Biochemist: The target is a MoaD/ThiS family protein from Nesterenkonia.

Target sequence: MGEVTVRLYAAAAEAAGTHQLGLQLPHDPAPLQQLITQLQKTVPAASDSATSSSTAASGTSPSLQRVCDQSSFLINGTRAAVDTGQVRAGDVVDVLPPFAGG

Starting nanobody, numbered sequentially along the chain: EVQLVESGGGLVQAGDSLRLSCTASGRTSSIYAMAWFRQAPGKEREFVSVIYWKEGIWDYADSVRGRFSISADSAKNTVYLQMNSLKPEDTAVYYCAVQLGRRSRLTYGPEAYDHWGQGTQVTVSS

Structural biologist: All the structures here are computed models of target and binder together, so each binding outcome is a prediction rather than a measurement.

Biochemist: The first step is W58->T, in the binder's CDR2. How does it compare with the starting design?

Structural biologist: It is predicted to diminish binding sharply. Binder W58 lies against the target's strand residues E3, G22, L23 and Q24, and its main chain hydrogen-bonds to that of G22. With threonine, the complex cannot be modelled reliably. Glycine has no side chain, so G22 probably leaves a flat patch that a broad indole can cover and a small threonine cannot. The starting design remains the incumbent.

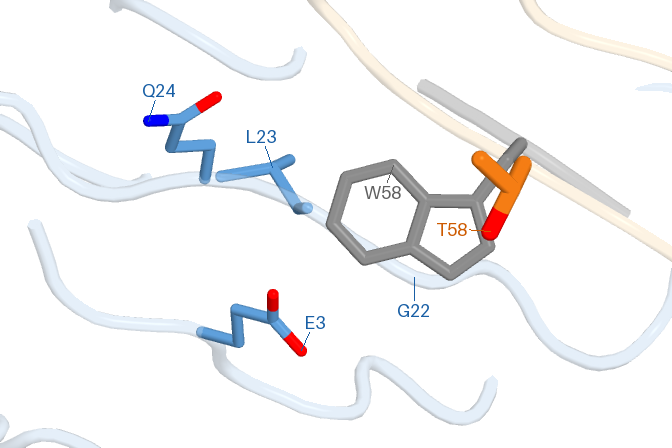
W58->T with the variant laid onto the earlier pose, old side chain in gray, new in orange, and target residues E3, G22, L23 and Q24 in blue. Dashes in these pictures mark polar contacts in a single prediction; the text follows the consensus of the predictions, so the two can differ.

Biochemist: What about the next residue along, with D59->E?

Structural biologist: That edit is predicted to be very harmful, and it is dropped. Binder D59 hydrogen-bonds to T18 in a target loop, whereas the glutamate variant has no dependable placement. The charge is unchanged, so I suspect reach: one extra methylene could put the carboxylate in the wrong place for that bond.

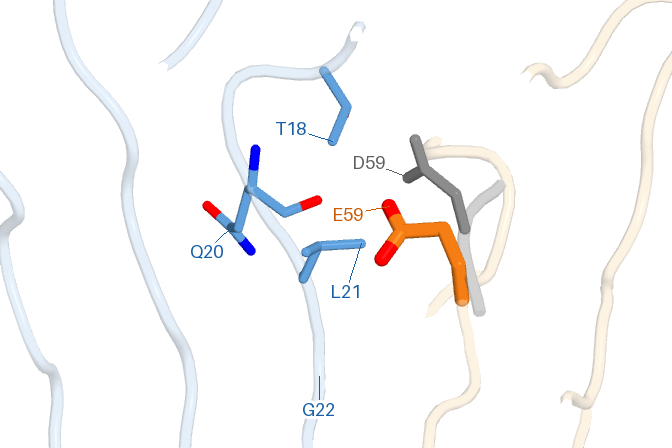
D59->E, shown with target residues T18, Q20, L21 and G22.

Biochemist: In CDR3, how does L106->V fare?

Structural biologist: It is predicted to diminish binding, so leucine stays. Binder L106 rests against target L21, and with valine the binding arrangement becomes uncertain. Valine is also hydrophobic, but it is shorter and branches close to the backbone, so it may fall short of that surface.

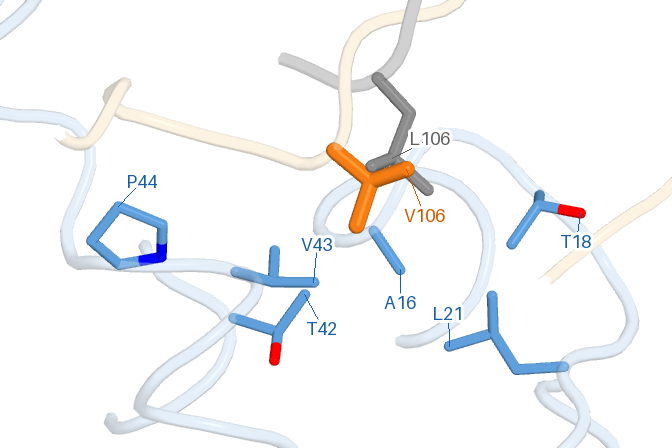
L106->V, with target residues including A16, L21, T42 and V43.

Biochemist: And S104->A, in the same loop?

Structural biologist: The edit is predicted to be harmless, with no gain either. Binder S104 only grazes the target loop at P44, A45 and A46, and alanine similarly brushes P44 and A46. The serine hydroxyl seems to contribute little. An edit that merely ties is not carried forward, so the incumbent stands.

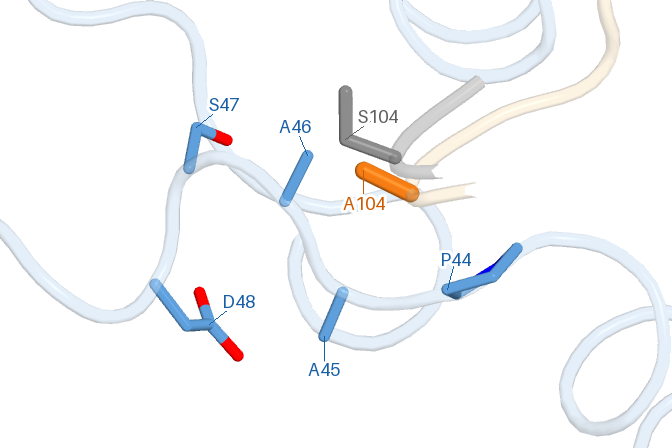
S104->A beside the target stretch from P44 to D48.

Biochemist: What does R103->K do?

Structural biologist: Predicted binding is essentially unchanged, and arginine is retained. Either side chain at binder position 103 makes only glancing contact with target P44, and both are positive. Binder L106 picks up packing against target T42 in this model, but with no apparent benefit.

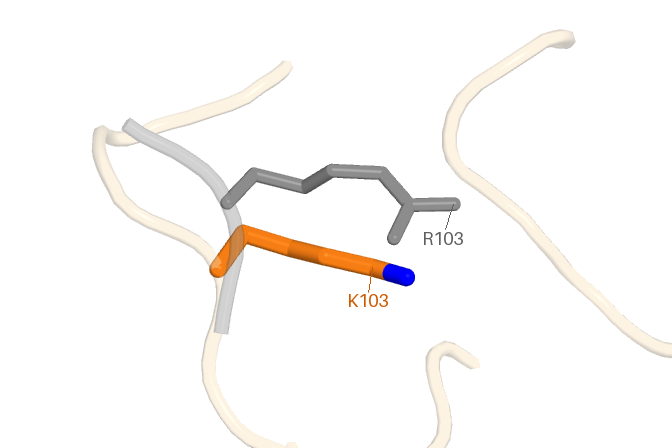
R103->K, with no target residue near enough to be drawn.

Biochemist: Next comes its neighbour, with R102->W.

Structural biologist: This one is predicted to be harmful and is set aside. Binder R102 leans on target P44, while the tryptophan variant yields no trustworthy pose. An aromatic ring can stack well on proline, but a rigid indole may fit here less easily than a flexible arginine. The lost charge and hydrogen-bond donors could also matter.

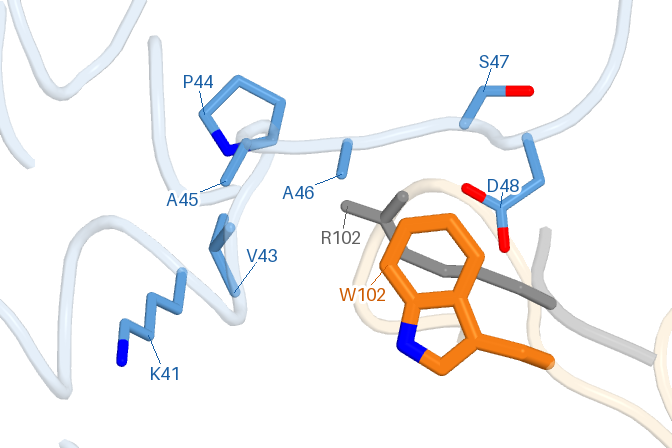
R102->W, with target residues including K41, V43, P44 and A46.

Biochemist: Back at binder position 104, what happens with S104->F?

Structural biologist: It is predicted to be neutral, so the incumbent holds. Where serine skims target P44 through A46, phenylalanine skims K41 through P44, along with D48. The ring passes near more of the target without settling firmly against it, which may be why the added bulk earns nothing.

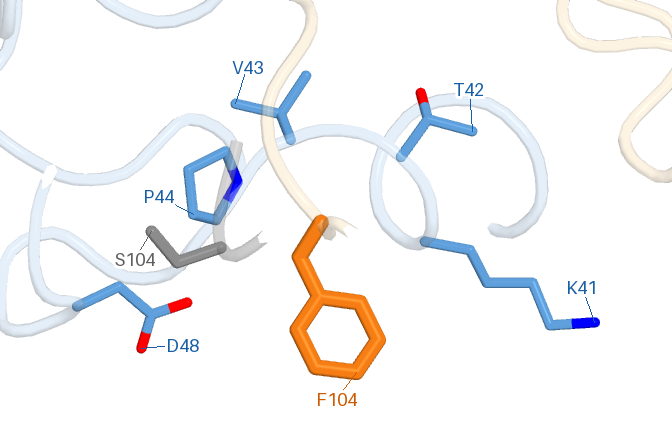
S104->F with the old binder laid onto the new pose, showing target residues K41, T42, V43, P44 and D48.

Biochemist: And S104->L?

Structural biologist: Leucine is predicted to be harmless but no more, and it is not adopted. It does turn serine's slight contact into real packing against target A46. Still, small, aromatic and aliphatic replacements all perform alike, which suggests that this position lies at the rim of the interface.

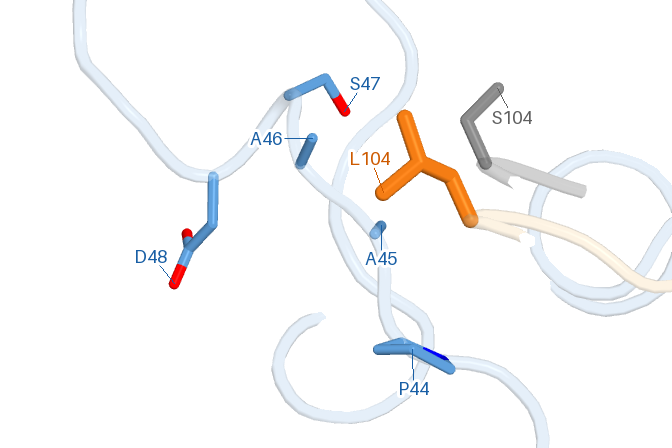
S104->L next to target residues P44, A45, A46, S47 and D48.

Biochemist: Returning to CDR2, how does W58->I turn out?

Structural biologist: The prediction is a large loss of binding, so tryptophan stays. In place of binder W58's contacts with target E3, G22, L23 and Q24, there is no reliable pose at all. Isoleucine is hydrophobic and generally comfortable in strands, yet it fails as threonine does. I infer that the patch needs the size or flatness of the ring.

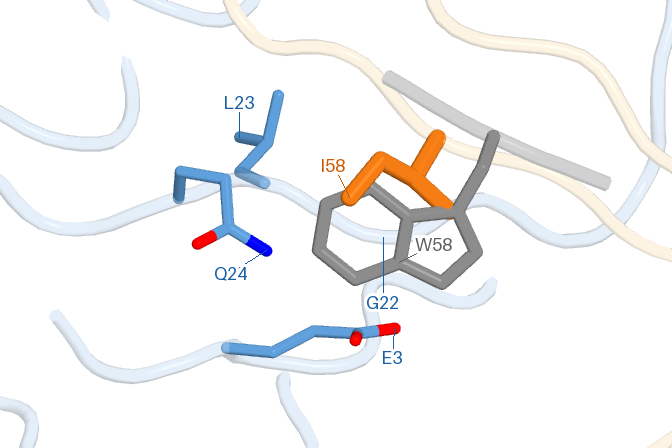
W58->I, shown with target residues E3, G22, L23 and Q24.

Biochemist: What comes of L106->F in CDR3?

Structural biologist: It is predicted to boost binding greatly, and this variant becomes the incumbent. Leucine packs against target L21, whereas phenylalanine contacts A16, L21, T42 and V43 and forms a main-chain hydrogen bond with A16. Binder Y32, in CDR1, also gains packing on target T42 and hydrogen bonds to the backbone of K41 and T42. The larger ring plausibly fills a mostly nonpolar hollow between the target's helices and strand, helping nearby residues settle. That fits the order so far, with valine below leucine and leucine below phenylalanine.

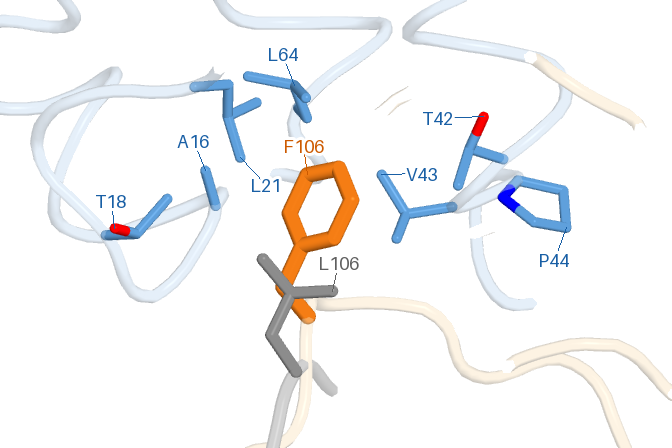
L106->F among target residues including A16, L21, T42, V43 and L64.

Biochemist: With F106 in place, the next step is I57->V in CDR2.

Structural biologist: No real change in binding is predicted, and isoleucine is kept. In the incumbent, binder I57 sits against target L21, L23, L39 and T42. Valine, one carbon smaller, loses L39 but holds the others. It apparently covers enough of this hydrophobic surface.

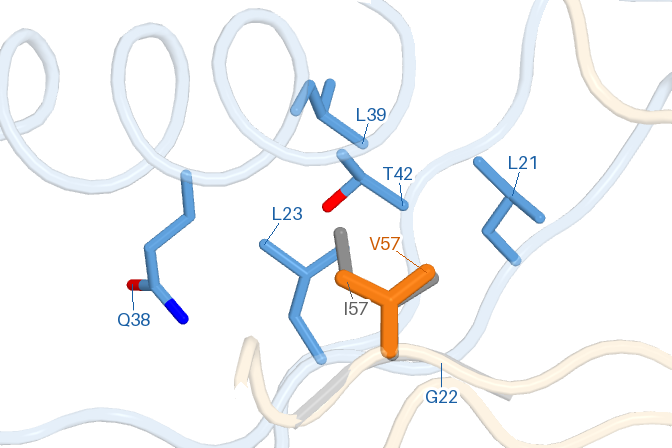
I57->V, with target residues including L21, L23, L39 and T42.

Biochemist: How about E55->Y, also in CDR2?

Structural biologist: The edit is predicted to be helpful, giving a new incumbent with both Y55 and F106. Glutamate and tyrosine alike pack on K41 and T42 of a target helix and hydrogen-bond to Q38 through the binder's backbone. Meanwhile, binder Y32 loses its bond to the backbone of target K41, so the contacts do not explain the gain. Perhaps the ring covers the nonpolar parts of lysine and threonine better, or is easier to pull out of water than a carboxylate.

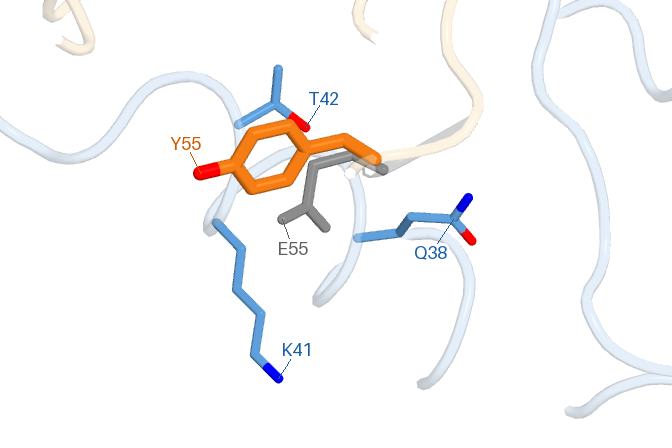
E55->Y beside target residues Q38, K41 and T42.

Biochemist: On that background, what does R103->Y give in CDR3?

Structural biologist: It is predicted to be harmless, without improving on the incumbent, so it is left out. Arginine and tyrosine both just brush target T42, V43 and P44. Given the earlier lysine result, neither the shape nor the charge of binder residue 103 seems to matter much.

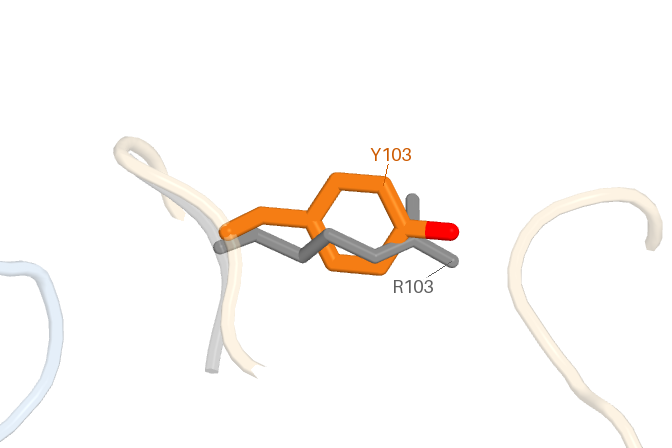
R103->Y, where no target residue lies close enough to appear.

Biochemist: What happens when W58->T is made in the present incumbent?

Structural biologist: Again it is predicted to be very harmful, and W58 is retained. This time the model is readable: binder T58 keeps the main-chain hydrogen bond with target G22, but the packing on E3, G22, L23 and Q24 disappears. That points to the indole's surface as the important contribution, which Y55 and F106 do not make up for.

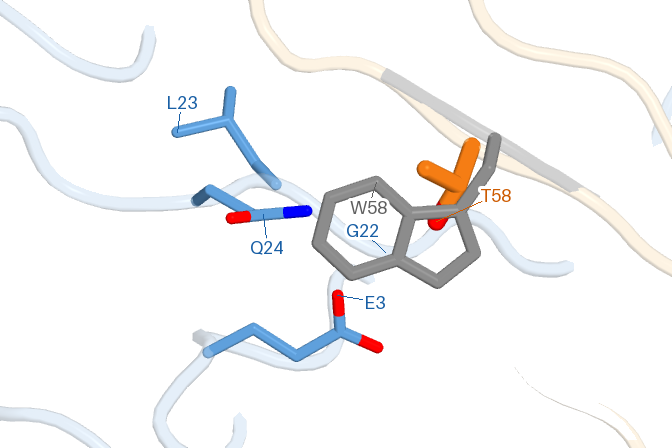
W58->T in the design carrying Y55 and F106, with target residues E3, G22, L23 and Q24.

Biochemist: And the reversal F106->L, with Y55 present?

Structural biologist: Going back is predicted to diminish binding, so phenylalanine stays. Binder L106 keeps the main-chain bond with target A16 and the packing on A16, L21 and V43, but loses T42. Binder Y32 stops packing on T42 as well. Since the A16 bond survives, phenylalanine's advantage more likely comes from filling the space out to T42.

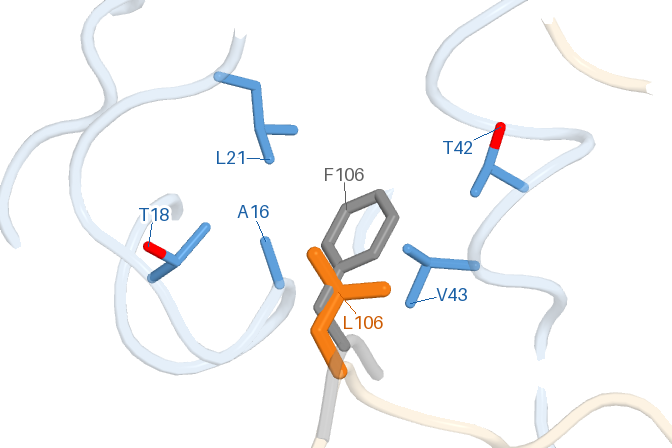
F106->L, shown with target residues A16, T18, L21, T42 and V43.

Biochemist: How does I57->V do alongside Y55 and F106?

Structural biologist: It is predicted to leave binding about where it is, and the incumbent stays. Binder V57 holds on to target L21 and T42 while giving up isoleucine's contacts with L23 and L39. Binder Y32 also loses its packing on target T42. The contacts do not show why this costs so little, but they suggest that the same Y32 loss is not enough to explain the previous step.

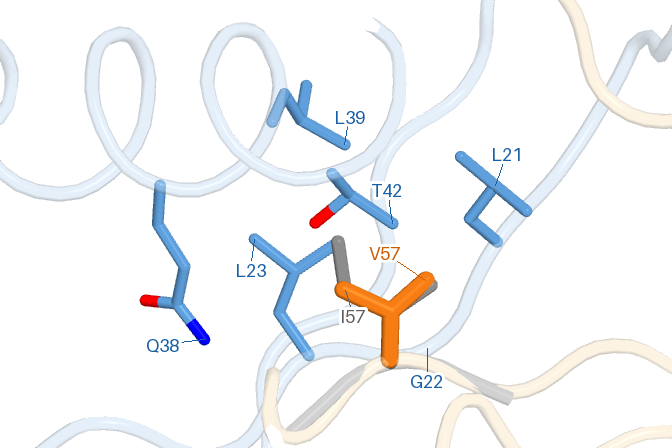
I57->V in the design carrying Y55 and F106, with target residues including L21, L23, L39 and T42.

Biochemist: Which design comes out best overall?

Structural biologist: The one carrying E55->Y and L106->F. It is predicted to bind far better than the starting nanobody, and its interface is modelled with confidence.

Final sequence: EVQLVESGGGLVQAGDSLRLSCTASGRTSSIYAMAWFRQAPGKEREFVSVIYWKYGIWDYADSVRGRFSISADSAKNTVYLQMNSLKPEDTAVYYCAVQLGRRSRFTYGPEAYDHWGQGTQVTVSS

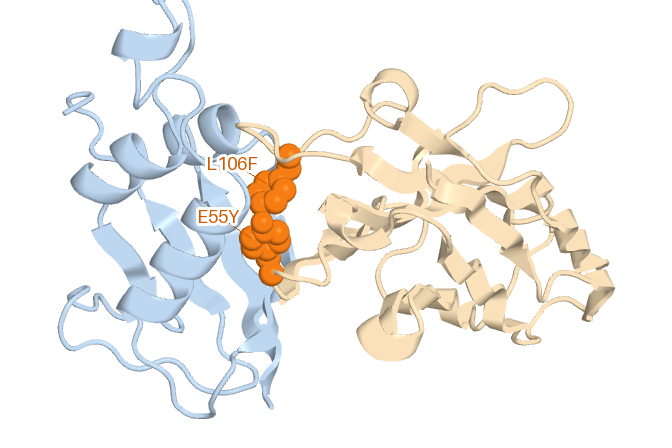
The whole final complex, with the target in pale blue, the binder in pale orange, and the changed side chains Y55 and F106 as orange spheres.

Biochemist: So what does this target want from a binder?

Structural biologist: The predictions favor aromatic side chains at three binder positions. Tryptophan at 58 covers the target strand around G22, phenylalanine at 106 fits among target A16, L21, T42 and V43, and tyrosine at 55 lies against target K41 and T42. Binder position 57 is well served by a branched hydrophobic residue, either isoleucine or valine, facing target L21 and T42.

Among polar residues, they favor the short aspartate at binder 59 for bonding to target T18, and arginine at binder 102, which in the final model packs on target P44 and bonds to the backbone of K41. Main-chain bonds from binder G56 and W58 to target Q24 and G22 pair CDR2 with the strand. Binder Y32, Y52, R105 and Y108 also contact the target, though no edit tests them.

The changes predicted to be harmful, and so best avoided, are smaller side chains at binder 58 or 106, the longer acid at 59 and tryptophan at 102. Binder positions 103 and 104 tolerate every replacement tried but gain from none, so the predictions favor adding bulk only where the target has a surface to receive it.